# Fitting a minibinder to a bacterial NifU domain

How can a small protein cover a surface that is partly greasy and partly polar? Burying hydrophobic side chains is favorable, but each polar group taken out of water needs a new partner. That was the problem posed by the target here, a bacterial NIF system FeS cluster assembly NifU N-terminal domain-containing protein, whose largely helical site mixed isoleucines and tyrosines with amides and positive charges.

Target sequence: MYQQLIIDHNQNPRNFHEITDASHHADGQNPLCGDELSVFINEKDGVIIDIAFMGTGCAISKASASIMTSTLKGMTVDEAKTLFEKFHILATTGESAEDLGKLAVLGGVHKYPSRVKCATLAWHTFQGAMNNSQGIIKTE

Starting minibinder, 92 residues: DEKLVESILKAIDKILKASGNPEENYRRFFDYLSIFFIFDSEDKELAEKVFNPEDNFKKFLKDEKFKEILKKIIKKNPEIFKFILELLKKEQ

The predicted pose of the binder on its target:
Amino acid sequence: MYQQLIIDHNQNPRNFHEITDASHHADGQNPLCGDELSVFINEKDGVIIDIAFMGTGCAISKASASIMTSTLKGMTVDEAKTLFEKFHILATTGESAEDLGKLAVLGGVHKYPSRVKCATLAWHTFQGAMNNSQGIIKTE
Amino acid sequence: DEKLVESILKAIDKILKASGNPEENYRRFFDYLSIFFIFDSEDKELAEKVFNPEDNFKKFLKDEKFKEILKKIIKKNPEIFKFILELLKKEQ
């Protein structure tokens, strides 16, 4: 059952730690449900060598961040940006793509606008981290 | 089946009262429920209101409309509720 993957990543989140001296970092917040998370990235020559997150929030936001970090580790930044575009389409419309892998389990959020914010918070925070954004990234 | 719905409601109440933080237990229960995406189209707007994490516990304690929504959802999806109850037992 696809919900088992979401539950697993919520109960046993991957890459759930800080990275000391990360090359990129951002904090994100979903003010509607109180989700807060930080994304830490070590990037070199356009490759995501390491990525991690910390935070508090709902099962969907934590699972989304856990799956995101597991998926993006070892990718190029350009590949990660393309994947985010596909994930955003899944999360907002329900249309999936073949290369979403485990991310496809989050497709049901498209039915519930507040859950879309939970599912995309980690990805917007990642984007903010890669852009060296100052301040808190918000999903609105 | 009305008896099954009442049995599940009693089990939810028992598990949510079993620890010292009922507000957190209610929050956790609905957090798991949200994973299953089980509200149909006529319940969407109400589901969005129900899953507001800051007010949900207080609303559940006092809101008869919410209790009726919960009964409706349980009747349609009793297996999902039994599964969530098992998950919560393991956490406590």

All structures and outcomes below were computed, and nothing was measured in a laboratory.

At the start, binder helix 2 placed D31, I35 and F36 against the target, helix 3 contributed K44, E48 and F51, and helix 6 added F83 and L87. Each design was made from the running best, initially this starting sequence. Target residues are labelled as such throughout, and all others belong to the binder.

## 1. D31T+L87F

With D31T+L87F, predicted binding appeared greatly diminished. D31 had rested against target C58 and A59, hydrogen bonding to the latter's backbone, while L87 had met target I7. The mutant could not be placed reliably, and neither mutation could be blamed alone. Both were dropped.

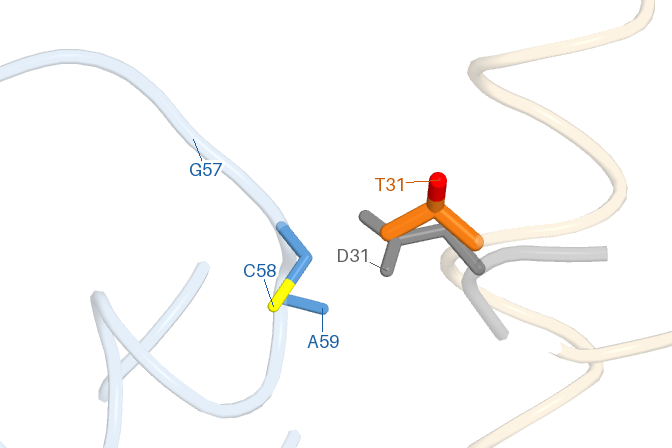
D31T beside target G57, C58 and A59, with the old side chain gray, the new one orange and target residues blue. Dashes in these pictures mark polar contacts in a single prediction; the text counts only contacts that most of the models share.

## 2. F36L+F39I

Variant F36L+F39I had lower predicted affinity than the running best. F36 had spanned target Q3 and I7, but leucine reached only the glutamine. I39 found target Y2, Q3 and I6, where F39 had lacked a steady partner, while I35 lost target Q3. The new contacts apparently did not repay the losses.

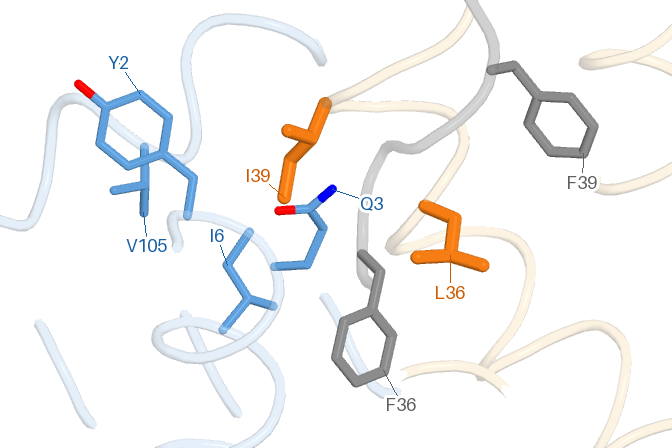
F39I and F36L near target Y2, Q3, I6 and V105, with the old binder overlaid on the new pose.

## 3. R28L+F37Y

Carrying R28L+F37Y, the modelled complex appeared less stable than the running best. On helix 2, R28 had only grazed target N10, and F37 target Y112. Neither replacement made a lasting contact, but such faint losses explained little.

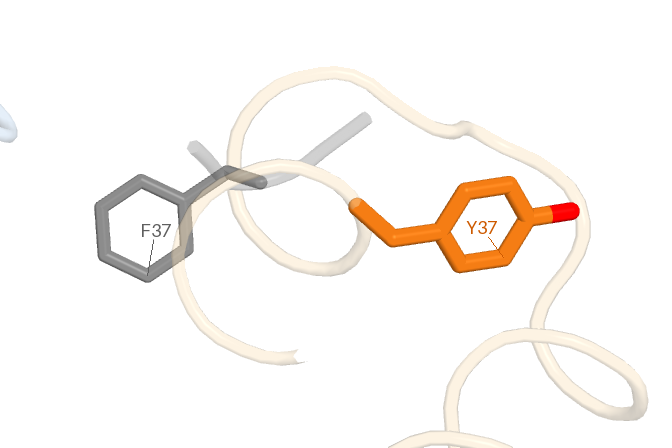
F37Y, with the old binder overlaid on the new pose and no target residue near enough to draw.

## 4. F37P+E48K

The short version for F37P+E48K: much worse predicted binding. No dependable complex emerged. Proline could have disrupted helix 2, while lysine replaced a hydrogen bond partner of target S114 with a positive charge near an already basic patch. Either could have been costly.

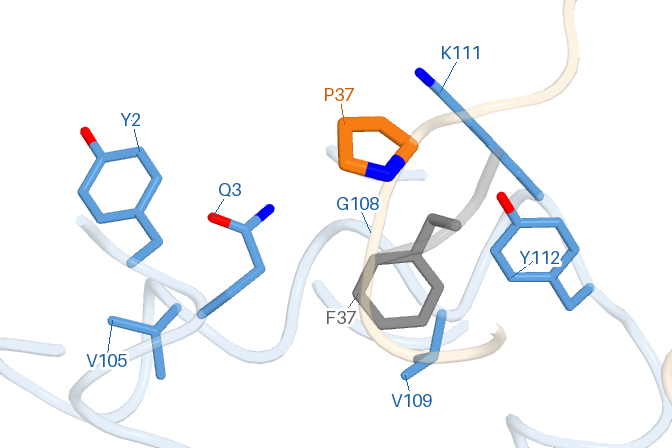
F37P with target residues including Y2, Q3, K111 and Y112.

## 5. I35M+F37V

Placed in the running best, I35M+F37V shifted predicted binding unfavorably. I35 had nestled among target Q3, I6 and A59, whereas F37 was peripheral. Flexible methionine may have filled that space less well, although the mutant's placement was too uncertain to tell.

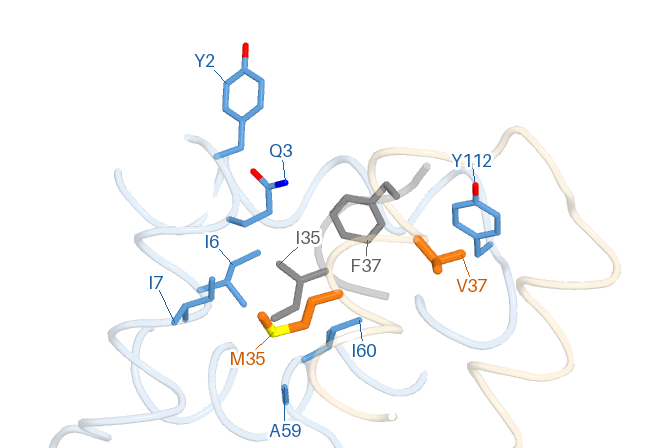
I35M and F37V with target residues including Q3, I6, A59 and Y112.

## 6. I35L+P53M

In the presence of I35L+P53M, predicted binding appeared essentially unaffected. L35 gave up target Q3, kept target I6 and A59, and added target I7 and I60, a fitting environment for leucine. Loop position 53 had no steady contact in either form. The binder shifted, gaining an I38 contact and an E54 salt bridge with target R115, plus a D40 hydrogen bond to target Q3, while F83 left target I7. The starting design remained the running best.

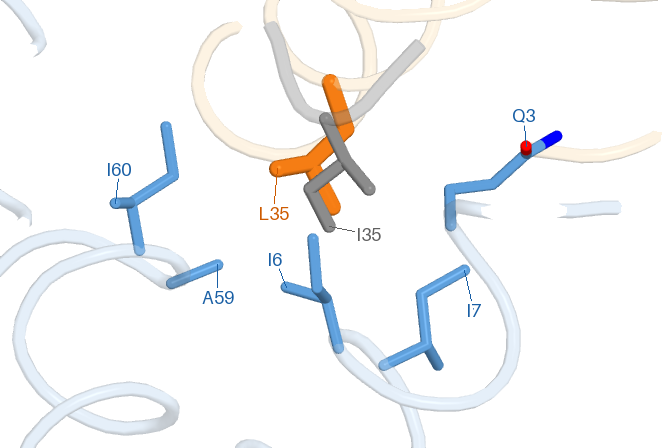
I35L among target Q3, I6, I7, A59 and I60.

## 7. F36L+I73L

Predicted affinity for F36L+I73L was lower than for the running best. L36 lost target I7 and merely brushed target Q3, and D31 lost both target C58 and its hydrogen bond to target A59. Position 73, on helix 5, stayed outside the interface, making the smaller side chain at 36 the likelier cause.

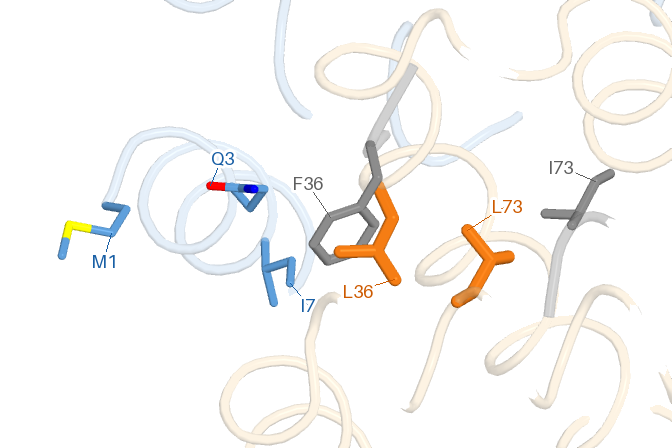
F36L and I73L, shown with target M1, Q3 and I7.

## 8. F36M+K44Y

With F36M+K44Y, the computed complex looked less stable than the running best. Methionine retained only a glancing touch on target Q3. K44 had lain against target K111 and Y112, probably using its long hydrocarbon stem, and tyrosine held neither. Packing thus suffered on both helices.

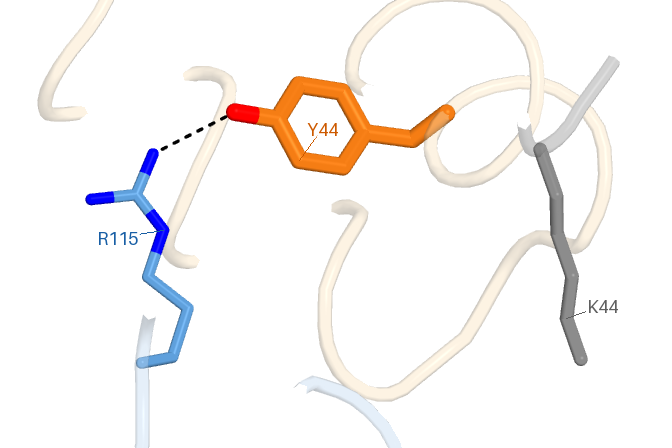
K44Y and target R115, with the old binder overlaid on the new pose.

## 9. S34E+L87V

In brief, S34E+L87V was predicted to bind worse. On helix 2, S34 had skimmed target I60, whereas E34 formed a salt bridge with target R115. The shorter V87 met target Q11 instead of target I7. The binder moved and D31 lost its hydrogen bond to target A59, so the charge pair may have come at the expense of fit.

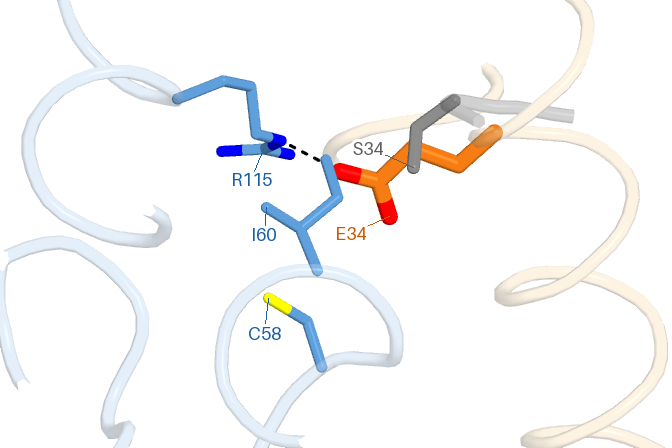
S34E near target C58, I60 and R115.

## 10. D31N+S34A

Introducing D31N+S34A shifted predicted binding sharply for the worse, leaving no trustworthy arrangement to inspect. Asparagine preserved aspartate's size but removed its charge, plausibly weakening the hydrogen bond to the backbone of target A59. The loss of the S34 hydroxyl could also have mattered.

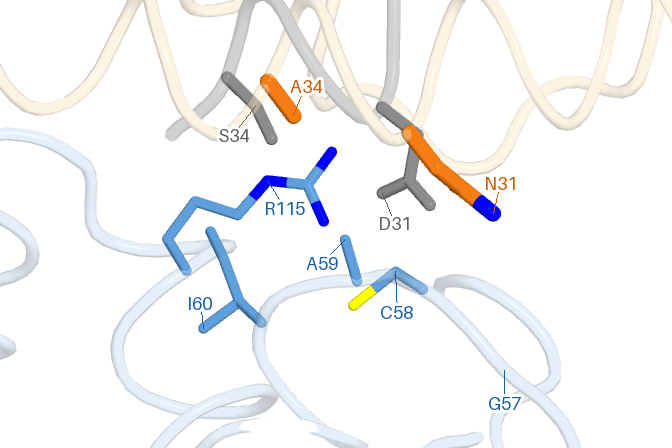
D31N and S34A near target G57, C58, A59, I60 and R115.

## 11. I35F+L87F

With I35F+L87F present, modelled binding appeared greatly diminished. Rings replaced aliphatic side chains facing target Q3, I6 and A59 from position 35, and target I7 from position 87. Crowding was a possible reason, but no reliable structure was available to show it.

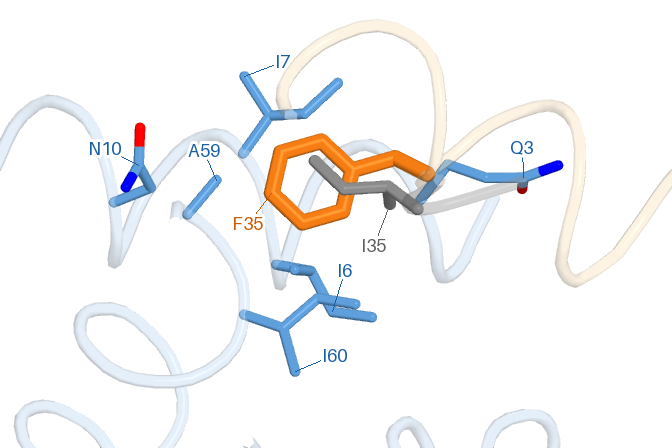
I35F among target Q3, I6, I7, N10, A59 and I60.

## 12. F39Y+A47T

Variant F39Y+A47T had higher predicted affinity and became the running best. Unlike F39, Y39 settled against target Y2, Q3, I6 and G108 and hydrogen bonded to the backbone of target V105. Its hydroxyl plausibly anchored the ring there. On helix 3, T47 reached target Y112, which alanine had not, while I35 let go of target A59. Both mutations added contacts, so the credit could not be assigned to either.

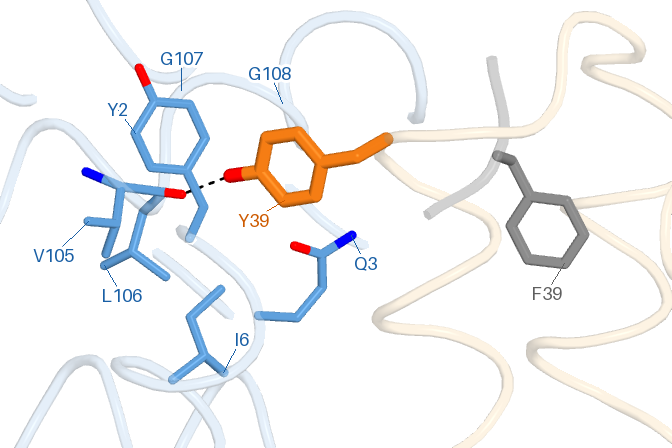
F39Y near target Y2, Q3, I6 and V105 to G108, with the old binder overlaid on the new pose.

## 13. Y39M+D40N

Carrying Y39M+D40N, the modelled complex appeared far less stable than the running best. Methionine kept target Y2 and Q3 but lost target I6, target G108 and the backbone hydrogen bond. Position 40 grazed target Q3 either way, which pointed toward the missing ring and hydroxyl. Y39 and D40 stayed.

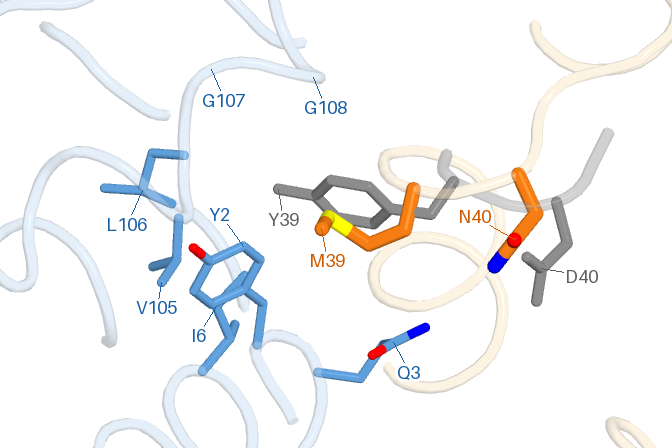
Y39M and D40N near target Y2, Q3, I6 and V105 to G108.

## 14. F51I+L87I

The short version for F51I+L87I: better predicted binding, and both mutations were carried forward. I51 covered target Y112 and R115 as F51 had, while I87 kept target Q11 and released target I7. Elsewhere, Y32 gained target N10 and A59. I38 lost its contact with target I60 and its backbone hydrogen bond to target K111, and E48 its hydrogen bond to target S114. Helix 2 may have seated better, but this mixed exchange did not clearly explain the gain.

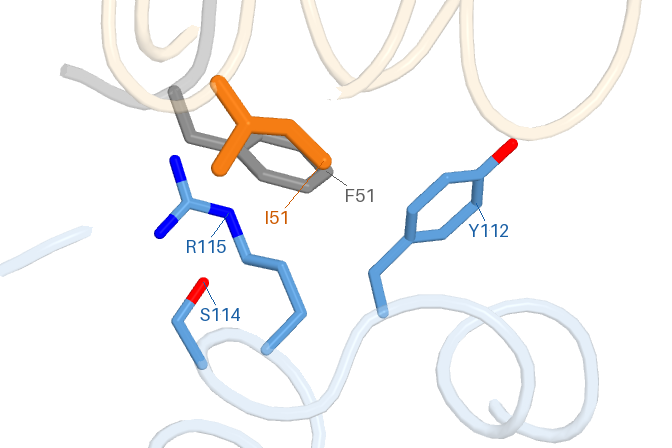
F51I beside target Y112, S114 and R115.

## 15. I51E+N52Q

In the running best, I51E+N52Q caused a large unfavorable shift in predicted binding. E51 formed a salt bridge with target R115, which also gained a hydrogen bond from S34, but position 51 no longer covered target Y112. Loop position 52 lost a faint touch on target S114. Pairing charges seemingly could not replace nonpolar packing against the ring.

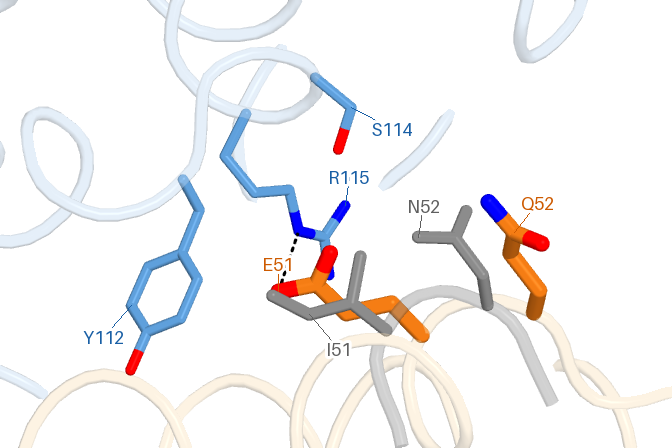
I51E and N52Q beside target Y112, S114 and R115.

## 16. F36Q+E91D

In the presence of F36Q+E91D, computed binding appeared much weaker. Polar Q36 kept target Q3 but lost hydrophobic target I7. On helix 6, the shorter D91 lost marginal contacts with target N10 and Q11. Y32 picked up target I7, I80 met target Q4, and the I38 backbone bonded to target K111, evidently without compensating.

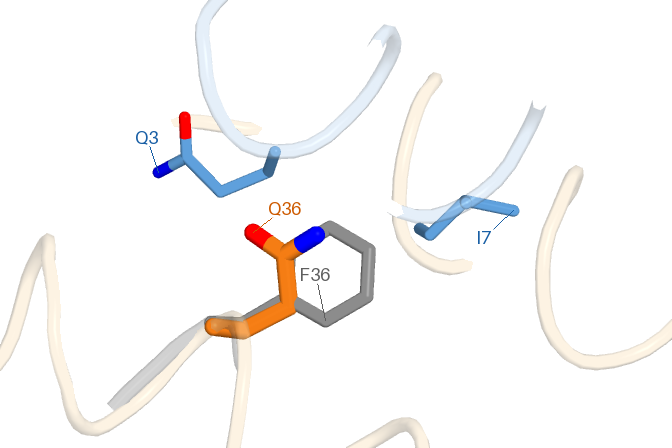
F36Q beside target Q3 and I7.

## 17. R28K+I51L

Variant R28K+I51L had predicted affinity similar to that of the running best and was not kept. Lysine lost the hydrogen bond from R28 to the backbone of target G57. Leucine preserved the packing against target Y112 and R115 and bonded to the latter through its own backbone. The effects may have been small or may have cancelled.

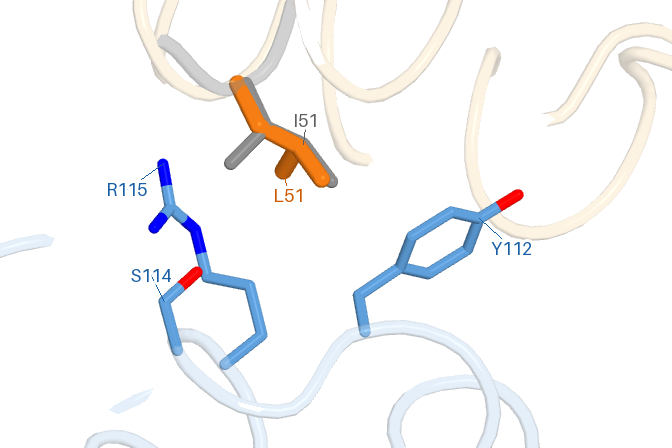
I51L beside target Y112, S114 and R115.

## 18. I51T+K90F

With I51T+K90F, the predicted complex looked far less stable than the running best. Threonine, branched like isoleucine but smaller and polar, held target R115 and lost target Y112, as glutamate had. On helix 6, F90 lost lysine's slight contact with target Q11. I38 gained target R115, while Y32 stopped lying against target N10.

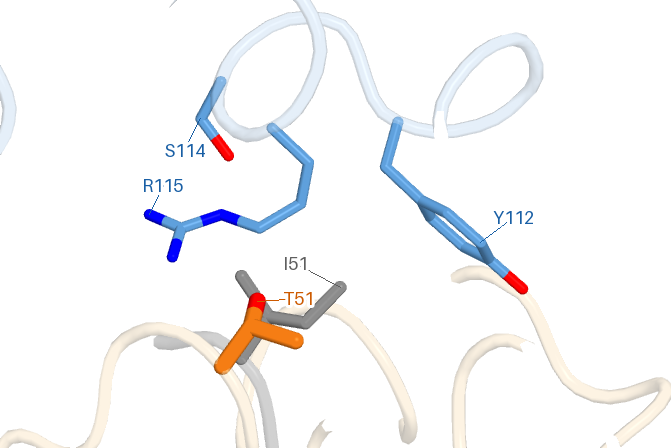
I51T beside target Y112, S114 and R115.

## 19. Y32T+D40L

In short, Y32T+D40L was expected to bind much worse. On helix 2, Y32 had hydrogen bonded to target N10 and Q11 and leaned on target N10 and A59, all of which threonine lost. Leucine could not reproduce the hydrogen bond from D40 to target Q3. Both mutations deprived target amides of partners, a plausible cost.

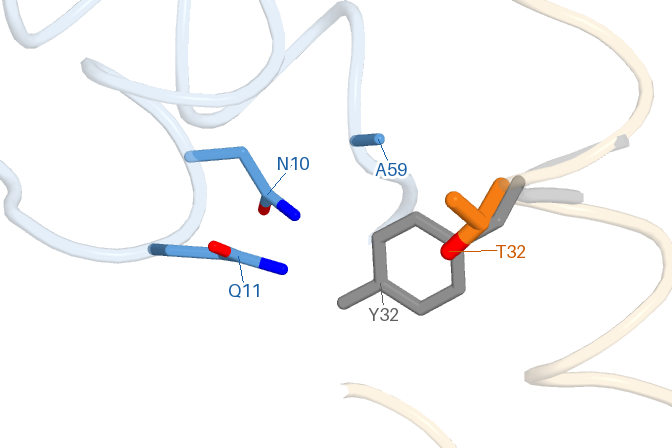
Y32T near target N10, Q11 and A59.

## The resulting design

The overall best was design 14, carrying F39Y+A47T+F51I+L87I. It was predicted to bind far better than the start, with a confidently modelled interface.

Final sequence: DEKLVESILKAIDKILKASGNPEENYRRFFDYLSIFFIYDSEDKELTEKVINPEDNFKKFLKDEKFKEILKKIIKKNPEIFKFILEILKKEQ

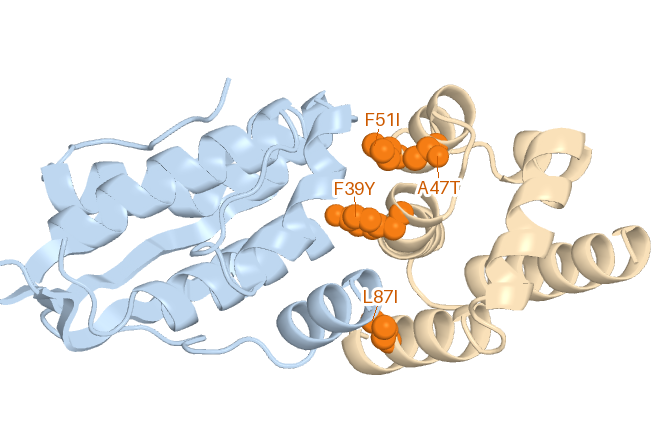
The whole final complex, with the target pale blue, the binder pale orange and side chains that differ from the start as orange spheres.

## What this target wants from a binder

Because mutations always came in pairs, preferences at single positions remained inferences. The predictions favored an interface carried mainly by helix 2, combining packing with hydrogen bonds. Tyrosine at 39 lay against target Y2, Q3 and I6 while bonding to the backbone of target V105 and G108, and aspartate at 31 engaged the backbone of target A59. Y32 and D40 partnered the target's amides. Position 35 suited isoleucine or leucine, and position 36 suited phenylalanine, the only residue tried there that reached target I7.

On helix 3, the predictions favored surrounding target Y112 with K44, T47, E48 and a branched hydrophobic residue, isoleucine or leucine, at 51. On helix 6, they favored isoleucine at 87 beside target Q11, though its own contribution was unclear.

They disfavored replacing D31 or F36, putting phenylalanine at 35 or 87, placing proline within helix 2, and making position 51 polar. Salt bridges to target R115 never accompanied a predicted improvement, and were a poor exchange for established packing or a hydrogen bond to the target's backbone.